The target was holo-[acyl-carrier-protein] synthase from Clostridium acetobutylicum.

Target sequence: MIKGVGVDIIEINRVKNAIDRNYKFIEKLFSRREIAYIKAEKTKAQYIAGRFSAKEAVSKALGTGFRGFSFKNIEIHKDDLGKPIVVLNGGARAIAEGYGKYQVQLSISHDREKAIAYAVLEVF

Starting minibinder sequence: SEEELFELREKASNALDDLIEDFAEKYAEDNEEELFELDNLFLRLAAVRPEKVEDLYKKIEKIIKKFPGLDKKKVKKFEKDFKAFKKEHLK

Structure prediction before any mutation:
Amino acid sequence: MIKGVGVDIIEINRVKNAIDRNYKFIEKLFSRREIAYIKAEKTKAQYIAGRFSAKEAVSKALGTGFRGFSFKNIEIHKDDLGKPIVVLNGGARAIAEGYGKYQVQLSISHDREKAIAYAVLEVF
Amino acid sequence: SEEELFELREKASNALDDLIEDFAEKYAEDNEEELFELDNLFLRLAAVRPEKVEDLYKKIEKIIKKFPGLDKKKVKKFEKDFKAFKKEHLK
């Protein structure tokens, strides 16, 4: 059953300015595993804005927002087909496991100005 | 201007980061949730919409008030820089 949904939209320029002006933005937003992915590809403000909105959307789908865990605890990876995969760690995982057996579905889209992410928390 | 707003946001972000470093040194071992919340608020400052700026400030202030051992100069600098950002952002 669907336990929660979350959506988030963000202006890419605000993320671009944060990246350009404060190196700790990336460090606080991403886990070490996620940073390795970013280094391996052509980094764009829209890619990072999509991941930021995705983590916000997932936190909303958990029903708590970012309470008791950090953005790093919601990792966004890709499968072999390029589909985003959510991996929850720490306090974020504890919340989701508290509902039972779970899965998080995620979709990310963007245009030139904005990124949007939609997350669904399924509990079985 | 748009450039002035970006500069004020950067100043507020740097002042908050300095305060978070002071918090982490003094309080993080026993207050991990407050550190997570401060880091999350730092990230949200980058994207905060005009109508949410006051709410963001109040959340940060609520945490800071709980910890009077924080460096007074850093607290005052954050308050000054964030208020300047807030004023310009609403224009």

All structures and binding outcomes described here were computed, and none was measured.

## Step 1: Asp17

Predicted affinity for the variant with glutamine in place of the binder's Asp17 fell sharply. The aspartate, on helix 1, had formed a salt bridge with target Lys24, which a neutral amide cannot reproduce. The variant could not be placed reliably on the target, so the importance of that charge remained an inference.

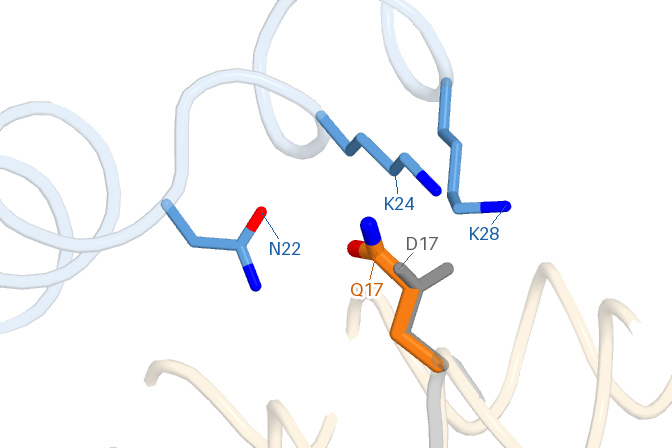
Glutamine (orange) in place of Asp17 (gray), overlaid on the baseline pose near target Asn22, Lys24 and Lys28 (blue). Here and below, any dashes link polar atoms that lie close in one sampled model; the discussion ignores those that don't recur across predictions.

## Step 2: Glu37

With aspartate in place of Glu37, recognition of the target was predicted to improve. The glutamate, on helix 2, had no stable partner, whereas aspartate hydrogen-bonded to the backbone of target Gly68. The shorter side chain probably held the carboxylate at a better distance from this loop. Binder Leu43 also gained contact with target Phe52, and the variant became the baseline.

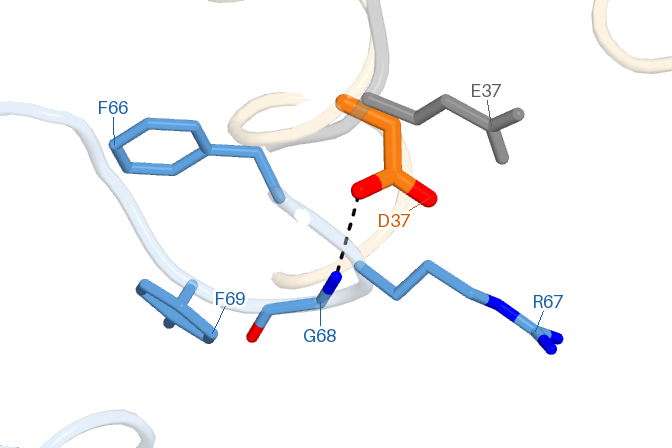
Aspartate in place of Glu37, beside target Phe66, Arg67, Gly68 and Phe69.

## Step 3: Phe36, Asp37, Arg44 and Ala47

Given aspartate in place of Phe36, glutamate in place of Asp37, tyrosine in place of Arg44 and valine in place of Ala47, the variant was expected to fall far short of the baseline in binding. No dependable complex emerged. In the baseline, Phe36 and Asp37 had engaged the target's Gly68 loop, Arg44 had paired with target Glu56, and Ala47 had touched target Ile10 and Phe52. No single change could be blamed.

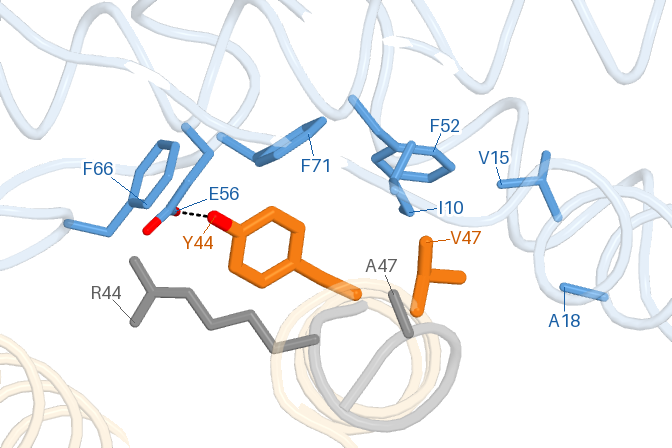
Tyrosine in place of Arg44 and valine in place of Ala47, with target Ile10, Phe52, Glu56 and Phe66.

## Step 4: Asp17 alongside Asp37

With glutamine in place of Asp17, now on the baseline carrying Asp37, the modelled complex was much less tight. Here Asp17 had formed salt bridges with both Lys24 and Lys28 of the target. Its replacement again left the binder's position uncertain, strengthening the case for a negative charge beside these lysines.

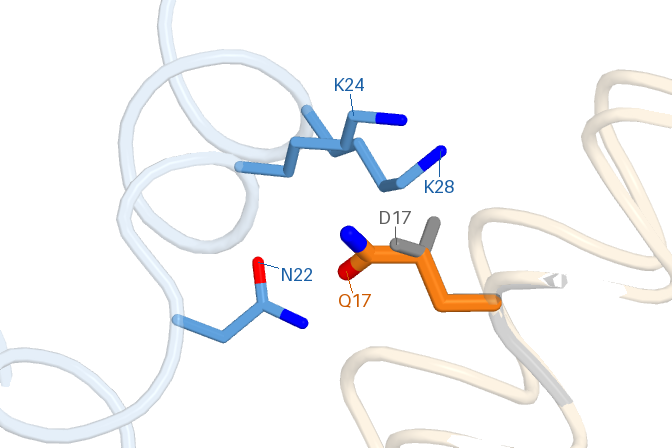
Glutamine in place of Asp17, overlaid on the baseline pose near target Asn22, Lys24 and Lys28.

## Step 5: Glu21

With tyrosine in place of Glu21, computed affinity moved downward. The glutamate had made a salt bridge with target Lys24, while tyrosine found no lasting contact. The ring apparently offered nothing to offset the lost charge pair.

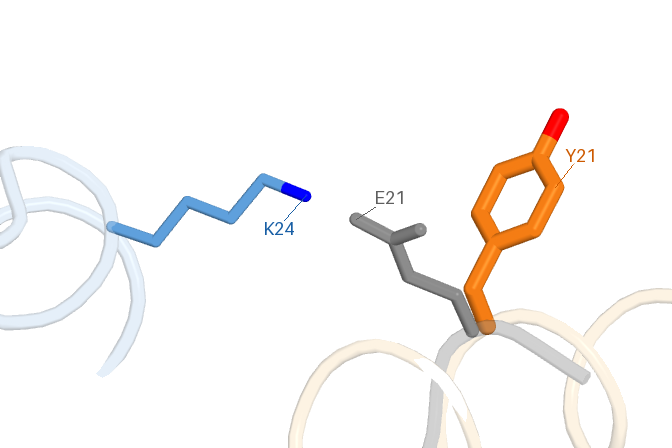
Tyrosine in place of Glu21, with target Lys24.

## Step 6: Phe6, Glu10, Glu33 and Ala47

Introduced together, threonine in place of Phe6, glutamine in place of Glu10, threonine in place of Glu33 and tryptophan in place of Ala47 produced a large loss in predicted binding. Tryptophan extended alanine's contacts with target Ile10 and Phe52 to Val15 and Phe25. However, binder Asn40 and Val48 lost hydrogen bonds to target Phe71 and Arg14, respectively, suggesting that the bulky ring displaced its neighbours.

The other changes may have contributed. Gln10 lacked the salt bridge to target Arg21 and Thr6 no longer reached target Asn17, although Thr33 still touched target Gly68.

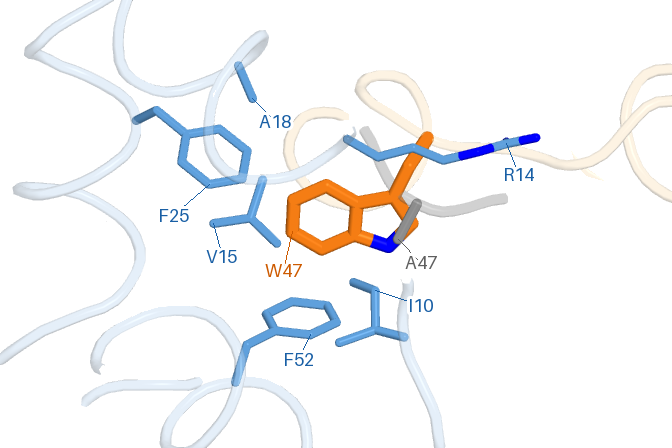
Tryptophan in place of Ala47, among target Ile10, Arg14, Val15, Phe25 and Phe52.

## Step 7: Ala47

Predicted affinity for the variant with phenylalanine in place of Ala47 went down. The ring reached more of the hydrophobic pocket formed by target Ile10, Val15, Phe25 and Phe52, but alanine's backbone hydrogen bond to target Arg14 disappeared. Binder Glu10 also lost its salt bridge, and Asn40 its bond to the backbone of target Phe71. A rigid aromatic group seemed to fit only at a cost elsewhere.

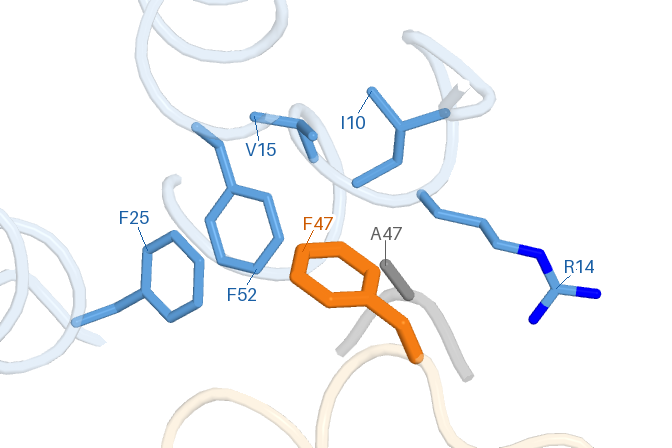
Phenylalanine in place of Ala47, among target Ile10, Arg14, Val15, Phe25 and Phe52.

## Step 8: Leu43

With glutamate in place of Leu43, recognition was predicted to deteriorate severely. Leucine had nestled among target Phe25, Lys28, Leu29, Phe52 and Phe71, and the variant had no well-defined binding mode. Burying a carboxylate in such largely nonpolar surroundings would strip it of water with little compensation, which probably explained the loss.

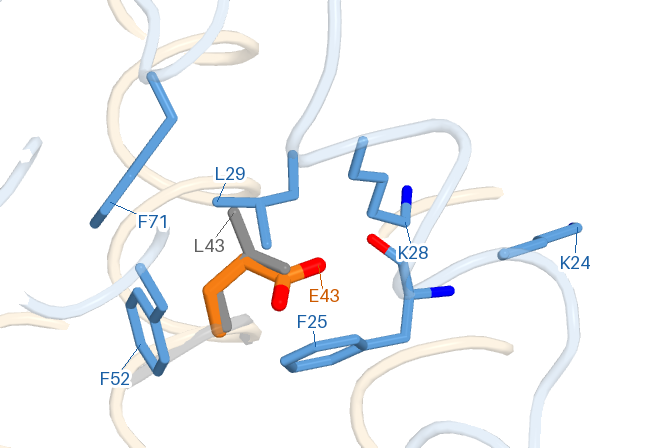
Glutamate in place of Leu43, overlaid on the baseline pose among target Phe25, Lys28, Leu29, Phe52 and Phe71.

## Step 9: Ala47

Given leucine in place of Ala47, the variant was expected to surpass the baseline in binding. Leucine lay against target Ile10, Arg14, Val15, Phe25 and Phe52, as the aromatic residues had, yet preserved both its own backbone bond to Arg14 and the bond from binder Asn40 to target Phe71. A smaller aliphatic group apparently filled the pocket with less disruption, although binder Glu10, Leu43 and Val48 gave up some interactions. Leu47 joined Asp37 in the baseline.

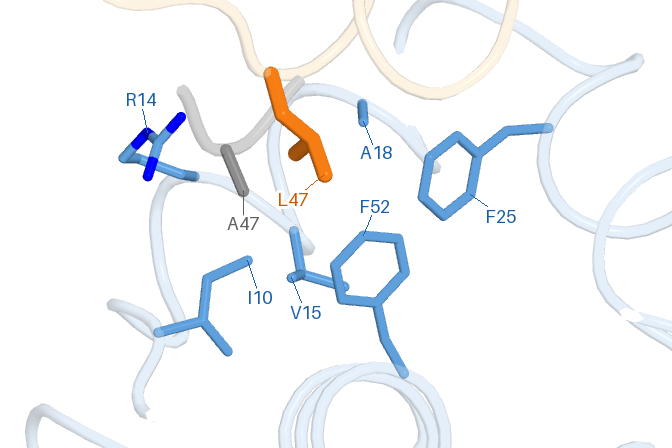
Leucine in place of Ala47, among target Ile10, Arg14, Val15, Phe25 and Phe52.

## Step 10: Leu47

With glutamine in place of Leu47, the modelled complex was far less tight than the baseline. Leucine had occupied the hydrophobic pocket, whereas the variant could not be positioned with confidence. Because the two side chains are similar in size, polarity was the likely cause.

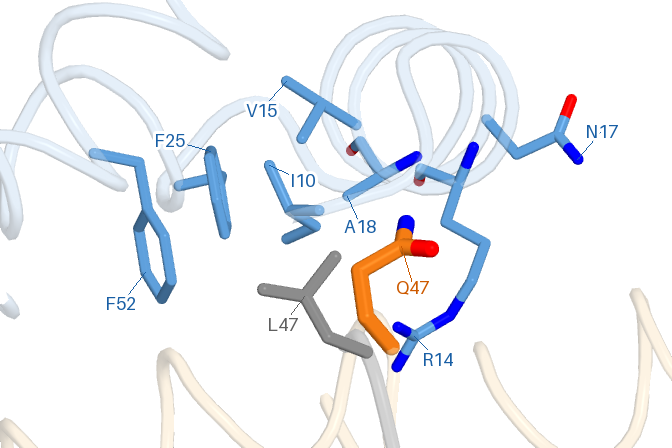
Glutamine in place of Leu47, overlaid on the baseline pose among target Ile10, Val15, Phe25 and Phe52.

## Step 11: Phe36, Ala46, Leu47 and Arg49

With threonine in place of both Phe36 and Ala46, glutamine in place of Leu47 and glutamate in place of Arg49, computed affinity moved steeply downward. Gln47 hydrogen-bonded to the backbone of target Arg14 but lost leucine's contacts with Val15 and Phe25. On the target loop, Thr36 retained only Ser70, and binder Asp37 lost its hydrogen bond.

Thr46 added contact with target Ala18, while Glu49 exchanged a salt bridge to target Glu11 for one to Arg14 and sat near Glu11's like charge. Gln47 had been damaging alone, so the effect of the other changes was unclear.

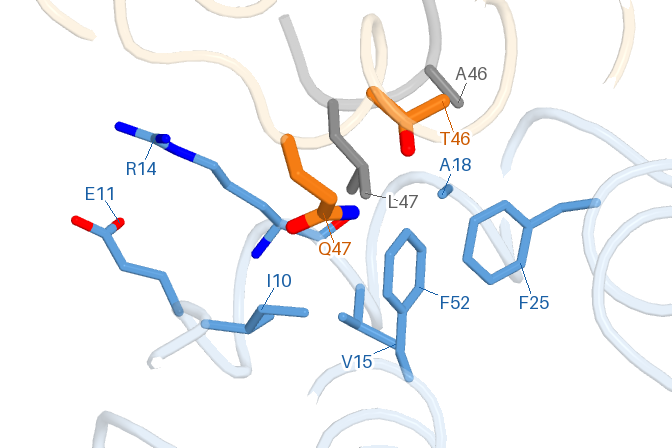
Glutamine in place of Leu47 and threonine in place of Ala46, with target Ile10, Arg14, Ala18, Phe25 and Phe52.

## Step 12: Phe36, Asp39, Ala46 and Leu47

Introduced into the baseline, leucine in place of Phe36, glycine in place of Asp39, glutamine in place of Ala46 and valine in place of Leu47 produced a large loss in predicted binding. Glycine removed the carboxylate paired with target Lys28 and may have weakened helix 2, while glutamine may have crowded target Phe25, where alanine had rested. Without a trustworthy structure or separate variants, the contributions could not be distinguished.

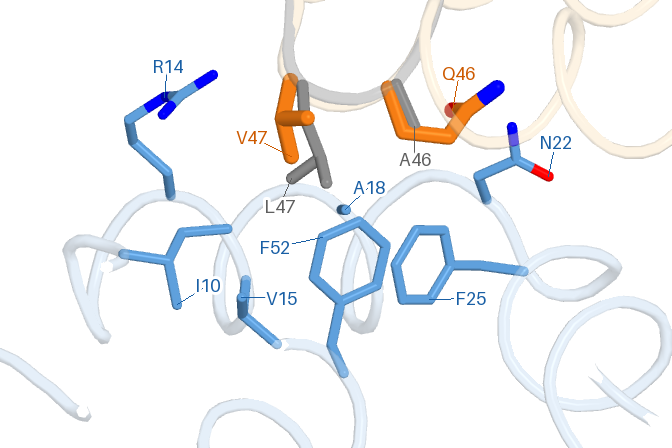
Valine in place of Leu47 and glutamine in place of Ala46, overlaid on the baseline pose near target Ile10, Ala18, Phe25 and Phe52.

## Step 13: Glu10, Glu33, Asn40 and Ala46

Predicted affinity for the variant with methionine in place of Glu10, isoleucine in place of Glu33, aspartate in place of Asn40 and proline in place of Ala46 dropped greatly. Asn40 had hydrogen-bonded to the backbone of target Phe69, whereas aspartate, lacking the amide donor, only grazed Phe66 and Phe71. Binder residues 33, 36 and 37 also lost some of their hold on that loop. Met10 rested on target Arg21, and Pro46 on target Ala18 and Phe25, but proline may have distorted the helix. None of these effects was isolated.

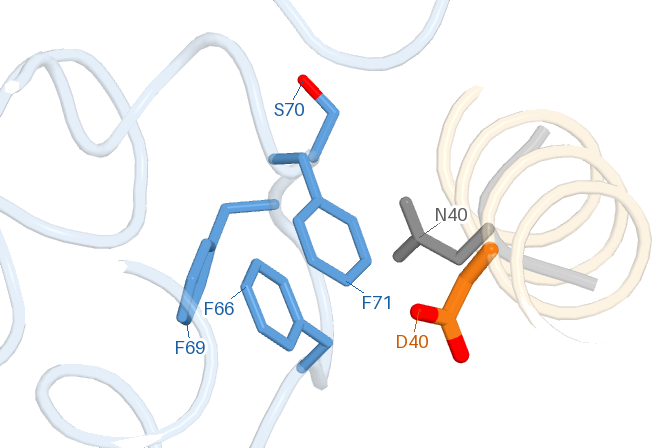
Aspartate in place of Asn40, beside target Phe66, Phe69, Ser70 and Phe71.

## Step 14: Phe6, Leu47, Val48 and Glu61

With glutamate in place of Phe6, valine in place of Leu47, alanine in place of Val48 and methionine in place of Glu61, recognition was predicted to improve. Glu6 stayed against target Arg21 and added a salt bridge to Arg14. Val47 touched the same pocket residues as leucine, though without the backbone hydrogen bond. Position 48 remained marginal, and position 61 still had no steady partner.

The new charge pair was a plausible but untested source of the gain. All four changes entered the baseline, showing that Val47, also present in steps 3 and 12, could be accommodated.

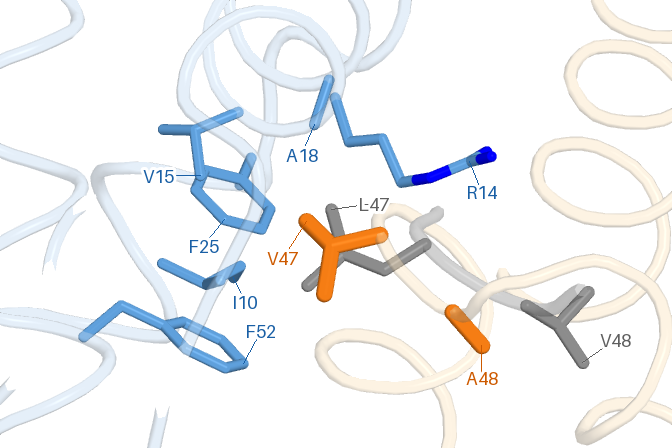
Valine in place of Leu47 and alanine in place of Val48, with target Ile10, Arg14, Val15, Phe25 and Phe52.

## Step 15: Glu10

Given asparagine in place of Glu10, the variant was expected to roughly equal the baseline in binding. Asparagine kept contact with target Arg21 without the salt bridge, and binder Asn14 gained a hydrogen bond to target Asn22. Either the bridge mattered little or the new bond compensated. The change was not retained.

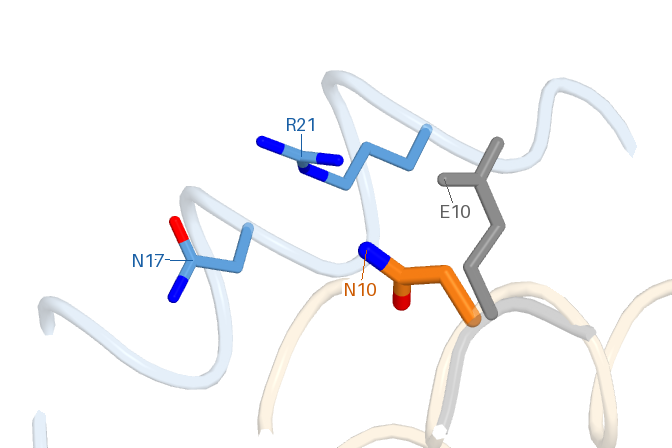
Asparagine in place of Glu10, with target Asn17 and Arg21.

## Step 16: Glu10, Phe36, Asp39 and Leu43

With leucine in place of Glu10, aspartate in place of Phe36, glutamate in place of Asp39 and histidine in place of Leu43, the modelled complex was much less tight. Leu10 and Glu39 lacked their predecessors' salt bridges to target Arg21 and Lys28, and binder residues 36 and 37 both let go of target Gly68. His43 hydrogen-bonded to the backbone of target Phe25 and Leu29, but placed a polar ring in a hydrophobic site. New hydrogen bonds here and along helix 1 apparently could not offset the combined losses.

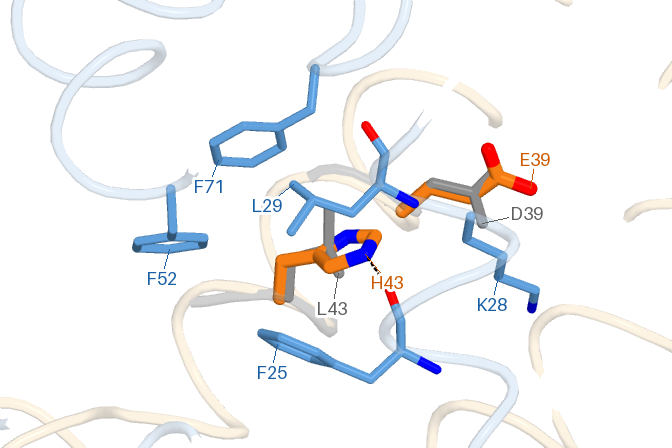
Histidine in place of Leu43 and glutamate in place of Asp39, with target Phe25, Lys28, Leu29 and Phe71.

## Step 17: Glu21

With aspartate in place of Glu21, computed affinity hardly moved. The shorter side chain kept the salt bridge to target Lys24. Taken with the tyrosine variant, this suggested that charge mattered more than length here. The baseline kept Glu21.

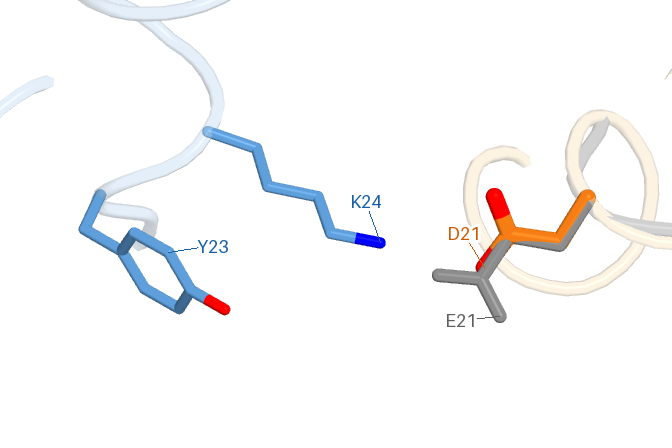
Aspartate in place of Glu21, with target Tyr23 and Lys24.

## The final design and the target's preferences

The best design came from step 14 and was predicted to bind far better than the starting sequence, from which it differed by Glu6, Asp37, Val47, Ala48 and Met61.

Final sequence: SEEELEELREKASNALDDLIEDFAEKYAEDNEEELFDLDNLFLRLAVARPEKVEDLYKKIMKIIKKFPGLDKKKVKKFEKDFKAFKKEHLK

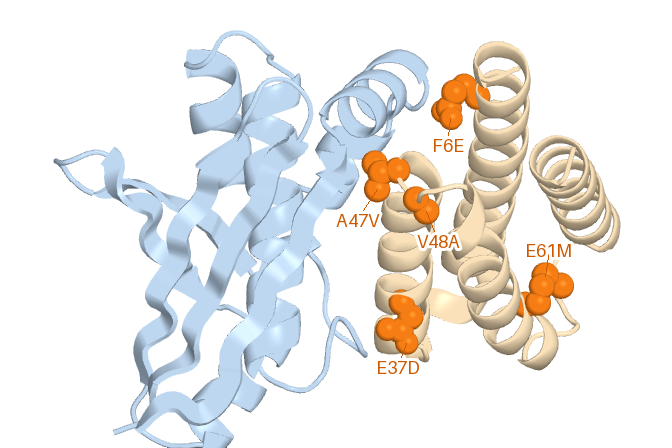
The final complex, with the target in pale blue, the binder in pale orange and the side chains that differ from the start as orange spheres.

The predictions favored a hydrophobic centre on binder helix 2, with Leu43 against target Phe25, Leu29 and Phe71, and a medium-sized aliphatic residue at position 47 against target Ile10, Val15, Phe25 and Phe52. Leucine suited position 47, as did valine in the final combination. Aromatic rings there were disfavored, as were the polar or charged replacements tried at either position.

Along the target loop from Phe66 to Ser70, the favored designs used binder Phe36 for packing, and Asp37 and Asn40 for hydrogen bonds to the backbone, with aspartate preferred over glutamate at 37. They also kept a small Ala46, and Arg44 opposite target Glu56. Positions 36, 40, 44 and 46 were changed only in combinations, so the case for preserving each was less direct.

Finally, the predictions favored acidic binder residues facing the target's basic side chains. Asp17, beside target Lys24 and Lys28, was the clearest charge to preserve, and either acid served at position 21. Binder Asp39 and Glu6 paired with target Lys28 and Arg14, respectively, although neither was tested alone, while Glu10 could give way to asparagine. Extra contacts were generally not rewarded when they came at the expense of the nonpolar centre or the hydrogen bonds around it.